Antibody mutations at the surface of an MJ0042 family finger-like domain

The antibody Fv studied here covers a patch of strands and adjoining loops on an MJ0042 family finger-like domain-containing protein from Nitrobacteraceae. Every structure and outcome below comes from computation, and none reflects a measured affinity.

Target sequence: MTDRIKIICSHCRKSFSERAQRMKPGYQTQCTHCMRLITFDSSSEDPNIRRPLRDARDIRFKAEEALVLARMAAQAPKRDPVF

Starting antibody: VH: QVQLVQSGAEVKKPGASVKVSCKASGYTFTDYNIHWVRQAPGQGLEWMGYIYPEDGYTKYAQNFQDRVTMTRDTSISTAYMELSRLRSDDTAVYYCARMEKLQGLLTGLDYWGQGTTVTVSS VL: DIVMSQSPSSLSASVGDRVTITCKSSQSLLNTYNGKNNLAWYQQKPGKSPKLLIYWADTLESGVPDRFSGSGSGTDFTLTISSLQPEDFATYYCQQTLNTVTFGQGTKLEIK

In silico complex, binder last:
Amino acid sequence: MTDRIKIICSHCRKSFSERAQRMKPGYQTQCTHCMRLITFDSSSEDPNIRRPLRDARDIRFKAEEALVLARMAAQAPKRDPVF
Amino acid sequence: QVQLVQSGAEVKKPGASVKVSCKASGYTFTDYNIHWVRQAPGQGLEWMGYIYPEDGYTKYAQNFQDRVTMTRDTSISTAYMELSRLRSDDTAVYYCARMEKLQGLLTGLDYWGQGTTVTVSS
Amino acid sequence: DIVMSQSPSSLSASVGDRVTITCKSSQSLLNTYNGKNNLAWYQQKPGKSPKLLIYWADTLESGVPDRFSGSGSGTDFTLTISSLQPEDFATYYCQQTLNTVTFGQGTKLEIK
Repeated sequence: MTDRIKIICSHCRKSFSERAQRMKPGYQTQCTHCMRLITFDSSSEDPNIRRPLRDARDIRFKAEEALVLARMAAQAPKRDPVF
Repeated sequence: QVQLVQSGAEVKKPGASVKVSCKASGYTFTDYNIHWVRQAPGQGLEWMGYIYPEDGYTKYAQNFQDRVTMTRDTSISTAYMELSRLRSDDTAVYYCARMEKLQGLLTGLDYWGQGTTVTVSS
Repeated sequence: DIVMSQSPSSLSASVGDRVTITCKSSQSLLNTYNGKNNLAWYQQKPGKSPKLLIYWADTLESGVPDRFSGSGSGTDFTLTISSLQPEDFATYYCQQTLNTVTFGQGTKLEIK
């Protein structure tokens, strides 16, 4: 399962990847191709900004949920299924 | 160990072309842009452009746009810079250098080739 | 294009001196979201390739002695050598990394 998100640069239309953990509102990166600064502003109407932000948020949320469930499972005794 | 090793010195006549090679080792060649920078005798550093080796994308400085071609061969981890229609004021040392990027932001040219002297004389 | 201007173009100093070199850009290099500046400093000795000293205006590259430091923000930047050593006589360049690449014209540091 990848923790990376594809970013399409709206300036040059080339793609590169970024880790979901970095992809929070306000994050900035320079395009590997054109070097232009890309700002992941949550108010942007650009789908090349909005979709990666949403997808990264969903990945981070699922990762946090999995950690919580793993801590709860590690603390609970094993038990047989109840019918 | 990251290393960039360039081809040897060239002597050319006006109107000719020169192609300089830059062989990379010690890192994943396709992960980093390769920039080309030249330096005329007694002068400062002049940026010429770069290539992204993964897909071959190039960007050139405006004053070289019509004479420079940057290419690469990923099978031998080698970048190339070709300058055509040479003039005497193209006499310089030509460098390749790797651009590093940390946490989304460019840092600088962290490793440089040893330089290739190109002399253009009539 | 972003223009980079260095001063002085040359200076003479003695071993042990504190030396400062300035660099100005025609546009702000500050990333206001993270507080980092897109500015690097290089050292070049005669006959050698340039060597990266500092990136993001104030972050030392690995292996660079801590007598080198960088400061400034926005358009005005300074490289400082706190106690000059014999091996520090060289030409120094600043460079912007915000939009393409532009170098300052260089500052030659000579032995007095």

Antibody residues carry the prefix H: for the heavy chain or L: for the light chain, and target residues have no prefix. Numbering runs sequentially along each chain.

In the starting model, CDR-H1 and CDR-H2 meet the target loop containing T32 and H33. CDR-H3 hydrogen-bonds to strand residues T29 and Q30, while the light chain reaches Q28, Q30 and T39. Each round mutates the baseline, the best design so far, and is compared with it.

Round 1. What does H:G104→R + L:Y33→T do to the starting design?

Prediction: The variant underperforms in silico and is set aside. H:G104 in CDR-H3 hydrogen-bonds through its backbone to T29 and Q30, and L:Y33 in CDR-L1 rests against Q28 and T39. The variant cannot be placed reliably, so crowding by arginine and loss of aromatic packing are only possible explanations.

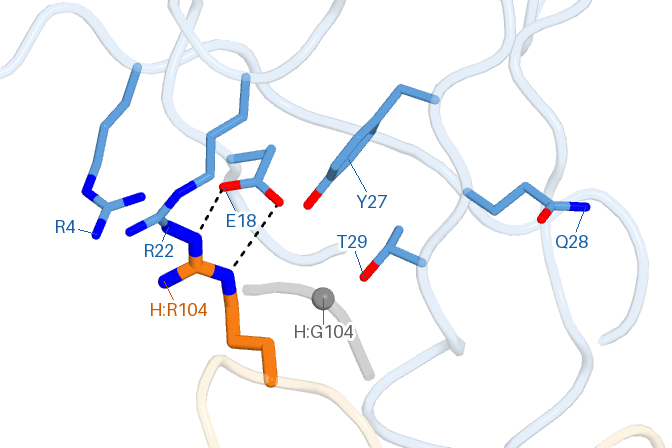
H:G104→R near R22, Y27, Q28 and T29, with the old side chain gray, the new one orange and target residues blue. Each close-up shows one of several predicted models, with close polar atoms joined by dashes; the text follows the consensus of the predictions, so the two can differ.

Round 2. How does the CDR-H1 pair H:N33→Q + H:H35→V fare?

Prediction: It is expected to enhance affinity and becomes the baseline. The longer glutamine keeps the hydrogen bond to the T32 backbone, while valine gives up a faint contact with M35. Elsewhere, L:N38 gains a hydrogen bond to Q30 and H:Y50 loses its packing against H33. Neither mutation can be credited alone.

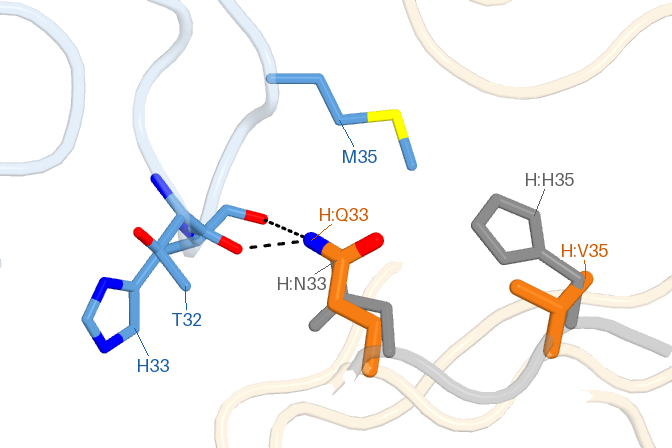
H:N33→Q + H:H35→V beside T32, H33 and M35.

Round 3. What follows from H:D55→E + H:L105→Q?

Prediction: Reduced affinity is expected, so the baseline stays. Either acid at H:55 in CDR-H2 hydrogen-bonds to H33, and either residue at H:105 in CDR-H3 only grazes Q28 and Q30. The bond from L:N38 to Q30 disappears, suggesting an indirect cost.

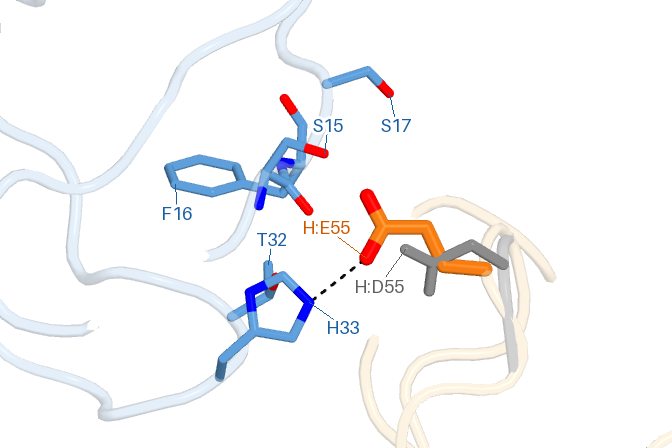
H:D55→E near F16, T32 and H33, with the old antibody laid onto the new pose.

Round 4. How does H:V35→H + H:Q103→E compare?

Prediction: It outperforms the baseline in silico, and both mutations are kept. The restored histidine brushes M35 again, while H:103 in CDR-H3 remains on the fringe of R22 and Y27. A negative charge near R22 may help, but no salt bridge appears and the contacts leave the gain unexplained.

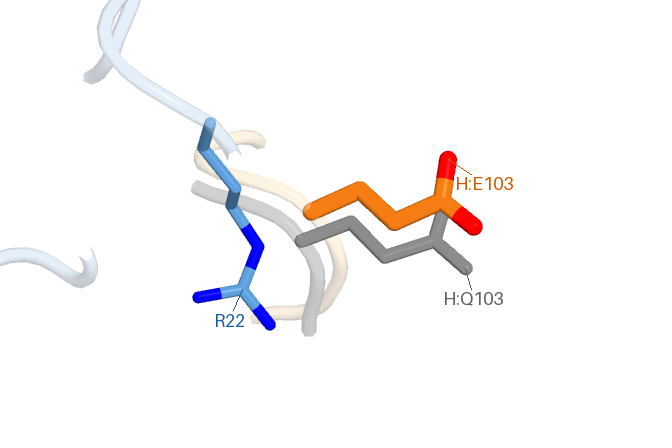
H:Q103→E beside R22.

Round 5. What is the effect of H:Y50→I + H:E54→D in CDR-H2?

Prediction: The pair is expected to reduce affinity sharply and is dropped. H:Y50 hydrogen-bonds to the H33 backbone and lies against H33 and M35, whereas H:E54 has no consistent target contact. No dependable pose emerges, but losing the tyrosine's ring and hydroxyl seems the likelier cause.

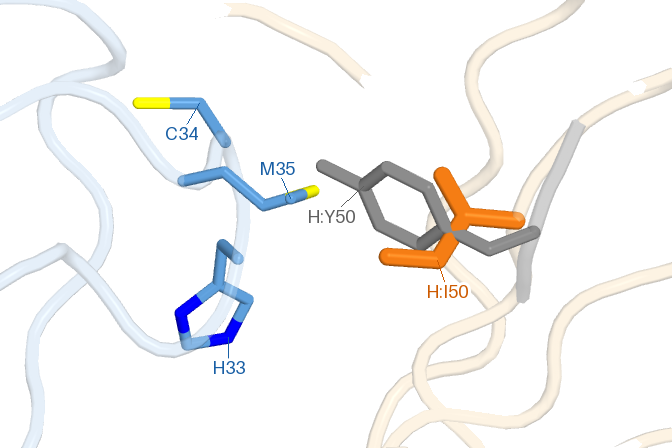
H:Y50→I near H33, C34 and M35, with the variant laid onto the baseline pose.

Round 6. What happens with H:E103→D + L:L98→Y?

Prediction: The variant roughly matches the baseline in silico and is not adopted. Aspartate turns a marginal contact with R22 into a salt bridge. In CDR-L3, tyrosine packs against L37 where leucine only skimmed Q30 and M35. Added contacts evidently need not improve a design.

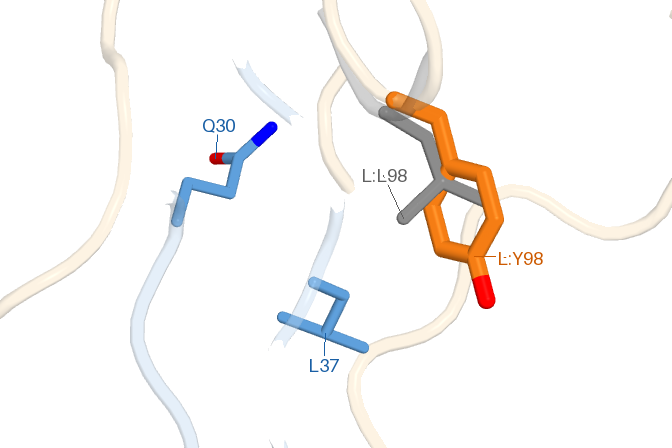
L:L98→Y beside Q30 and L37.

Round 7. Where does H:H35→L + H:Y50→D stand?

Prediction: It underperforms badly in silico, leaving the baseline unchanged. Both original residues reach M35, the histidine only faintly, and the variant has no trustworthy pose. Aspartate plausibly puts a charge where an aromatic ring covered H33 and M35, though the leucine may also contribute.

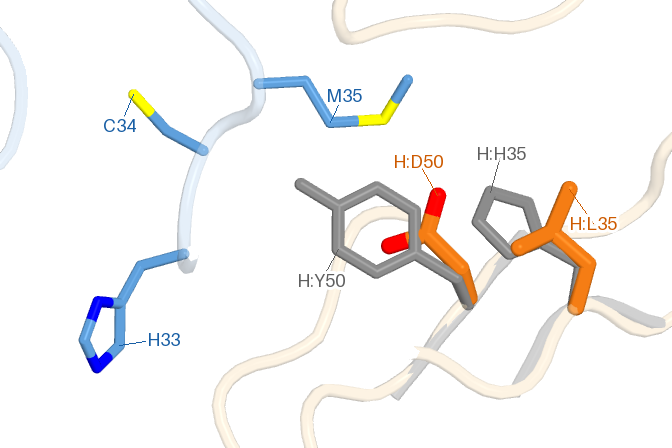
H:H35→L + H:Y50→D near H33, C34 and M35, with the variant laid onto the baseline pose.

Round 8. What does H:Y57→I + H:K59→Y do in CDR-H2?

Prediction: A large reduction in affinity is expected, and neither mutation is kept. H:Y57 lies against K14 and H33, while H:K59 just reaches C34. The new binding geometry is uncertain. Branched isoleucine may replace the flat ring poorly, or tyrosine may not fit in the lysine's place.

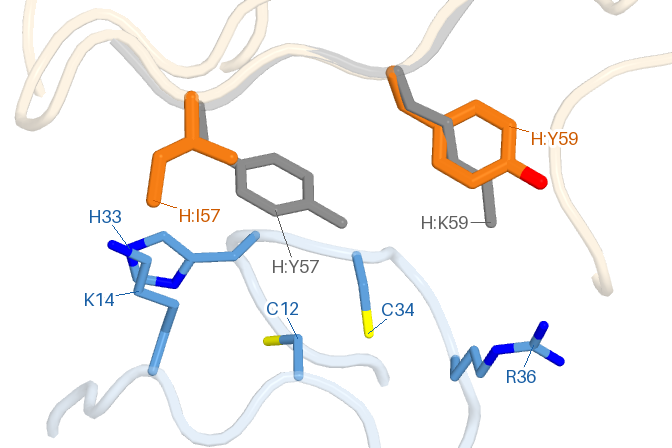
H:Y57→I + H:K59→Y near K14, H33 and C34, with the variant laid onto the baseline pose.

Round 9. How does H:Y52→F + L:T100→R fare?

Prediction: Expected affinity is about the same, so the baseline stands. Phenylalanine in CDR-H2 covers T32 and H33 as tyrosine does, suggesting that the hydroxyl is dispensable. L:100 in CDR-L3 still only grazes M35, and a new bond from the H:G104 backbone to Y27 brings no clear net benefit.

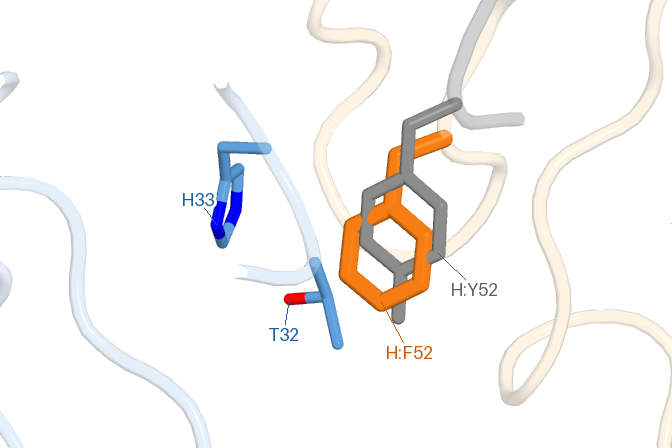
H:Y52→F beside T32 and H33.

Round 10. What comes of H:L106→F + L:T97→Q?

Prediction: The pair outperforms the baseline by a wide margin in silico and replaces it. Both positions, in CDR-H3 and CDR-L3, keep their backbone hydrogen bonds to Q30. Phenylalanine retains leucine's packing against Q30 and M35 and also reaches T32. Elsewhere, H:Y57 gains contact with C12, H:K59 bonds to the C34 backbone, and H:K101 switches a hydrogen bond from T29 to T32. The ring may fill the interface more snugly, but its share cannot be separated from the glutamine's.

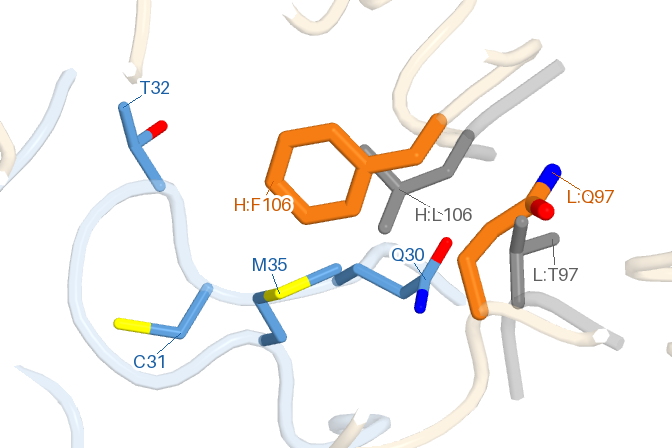
H:L106→F + L:T97→Q with Q30, C31, T32 and M35.

Round 11. How does H:Q33→R + L:N99→G compare?

Prediction: It is expected to reduce affinity greatly and is discarded. Arginine keeps the bond to the T32 backbone but packs against T32 instead of M35. Glycine in CDR-L3 loses a backbone-to-backbone bond with M35. The antibody shifts, and H:Y50 loses its hold on H33. New contacts, including a salt bridge from H:D31 to R4, apparently fail to compensate.

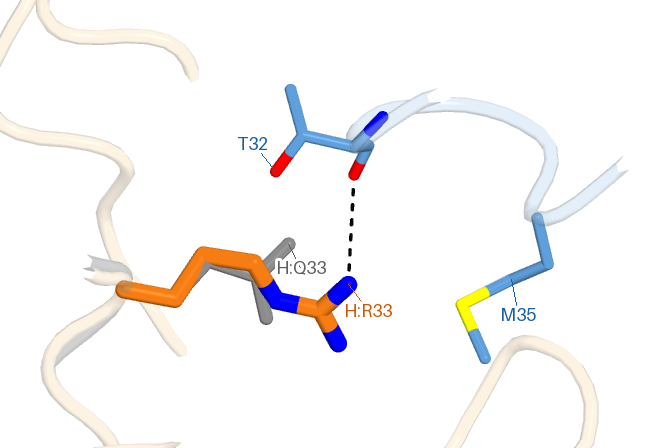
H:Q33→R near T32 and M35, with the old antibody laid onto the new pose.

Round 12. What results from the ring swaps H:Y57→H + H:F106→W?

Prediction: The variant strongly underperforms in silico and is not kept. Tyrosine spans C12, K14, H33 and C34, but the smaller histidine reaches only H33. Tryptophan, despite its size, loses the T32 contact. Bonds from H:K59 to C34 and L:N99 to M35 also vanish, suggesting that ring shape matters to the wider fit.

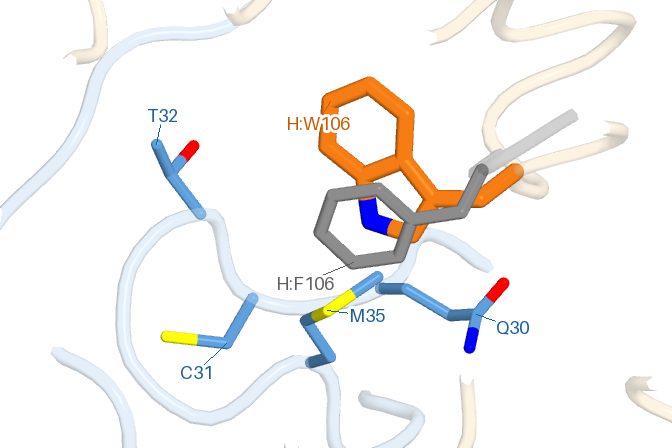
H:F106→W beside Q30, C31, T32 and M35.

Round 13. What is the effect of H:Q33→V + H:K59→M?

Prediction: Much reduced affinity is expected, and the baseline holds. Valine scarcely reaches T32, giving up glutamine's hydrogen bond there and its packing against M35. Methionine still touches C34 but cannot donate lysine's hydrogen bond. The H:D55 salt bridge to K14 and some H:Y57 packing also go. The loop's backbone seems to favor polar partners.

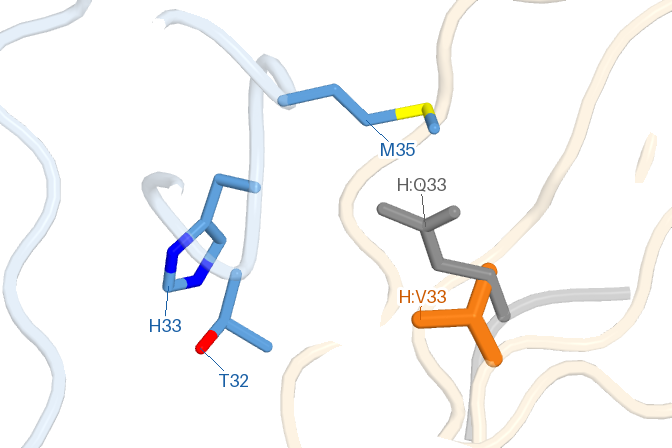
H:Q33→V beside T32, H33 and M35.

Round 14. What happens with H:Y50→L + H:G104→L?

Prediction: In silico, it underperforms severely and is set aside. Leucine at H:50 retains M35 but loses both the bond and the packing to H33. At H:104, backbone bonds to T29 and Q30 give way to glancing contacts with E18, R22 and T29. A side chain here may hold CDR-H3 off the strand, which would also fit round 1.

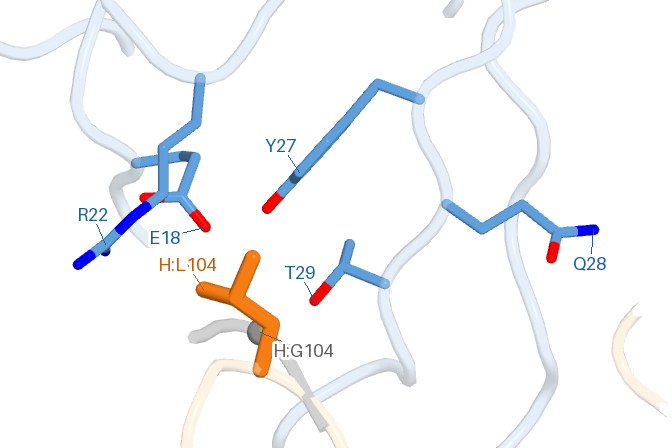
H:G104→L near E18, R22 and T29.

Round 15. How does H:F106→Y + L:N99→D fare?

Prediction: The pair is expected to reduce affinity and is not adopted. Tyrosine adds a hydrogen bond to the C31 backbone but loses packing against T32, while aspartate gives up the backbone bond to M35. The H:D55 salt bridge and the packing of H:H35 against M35 disappear too. Together these losses may outweigh the new bond.

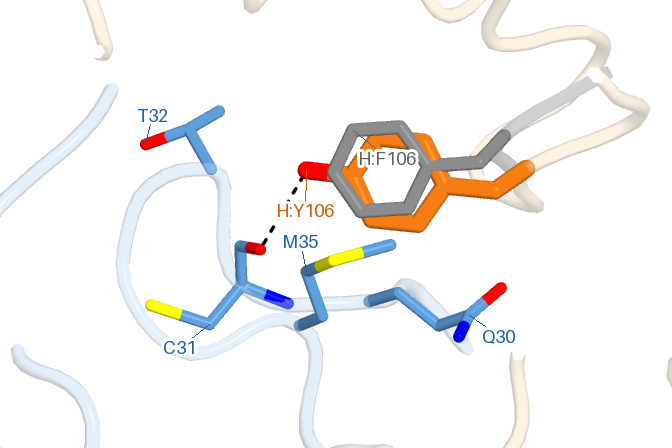
H:F106→Y beside Q30, C31, T32 and M35.

The best design is the round 10 baseline, which carries H:N33→Q + H:Q103→E + H:L106→F + L:T97→Q. It far outperforms the start in silico, and its interface is predicted with moderate confidence.

Final antibody: VH: QVQLVQSGAEVKKPGASVKVSCKASGYTFTDYQIHWVRQAPGQGLEWMGYIYPEDGYTKYAQNFQDRVTMTRDTSISTAYMELSRLRSDDTAVYYCARMEKLEGLFTGLDYWGQGTTVTVSS VL: DIVMSQSPSSLSASVGDRVTITCKSSQSLLNTYNGKNNLAWYQQKPGKSPKLLIYWADTLESGVPDRFSGSGSGTDFTLTISSLQPEDFATYYCQQQLNTVTFGQGTKLEIK

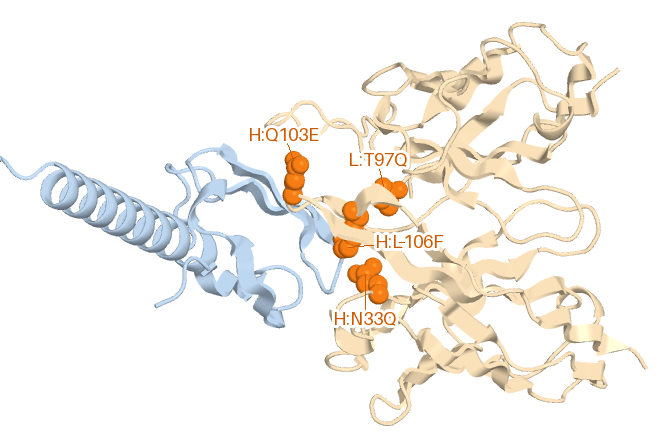
The final complex, with the target pale blue, the antibody pale orange and side chains that differ from the start as orange spheres.

Against this target, the predictions favor aromatic packing around T32, H33 and M35: tyrosines at H:50 and H:57, tyrosine or phenylalanine at H:52, and phenylalanine at H:106. They also favor hydrogen-bond donors that reach the loop's backbone, as H:Q33 and H:K59 do, with H:D55 facing K14 and H33. Along the strands, the preferred design keeps glycine at H:104, backbone bonds to Q30 and M35, and L:Y33 against Q28.

The mutations to avoid are aliphatic or acidic replacements for H:Y50, smaller residues at H:57, bulk at H:104, larger rings at H:106, arginine or valine at H:33, and glycine or aspartate at L:99. Because the mutations come in pairs, each of these single-position preferences remains an inference.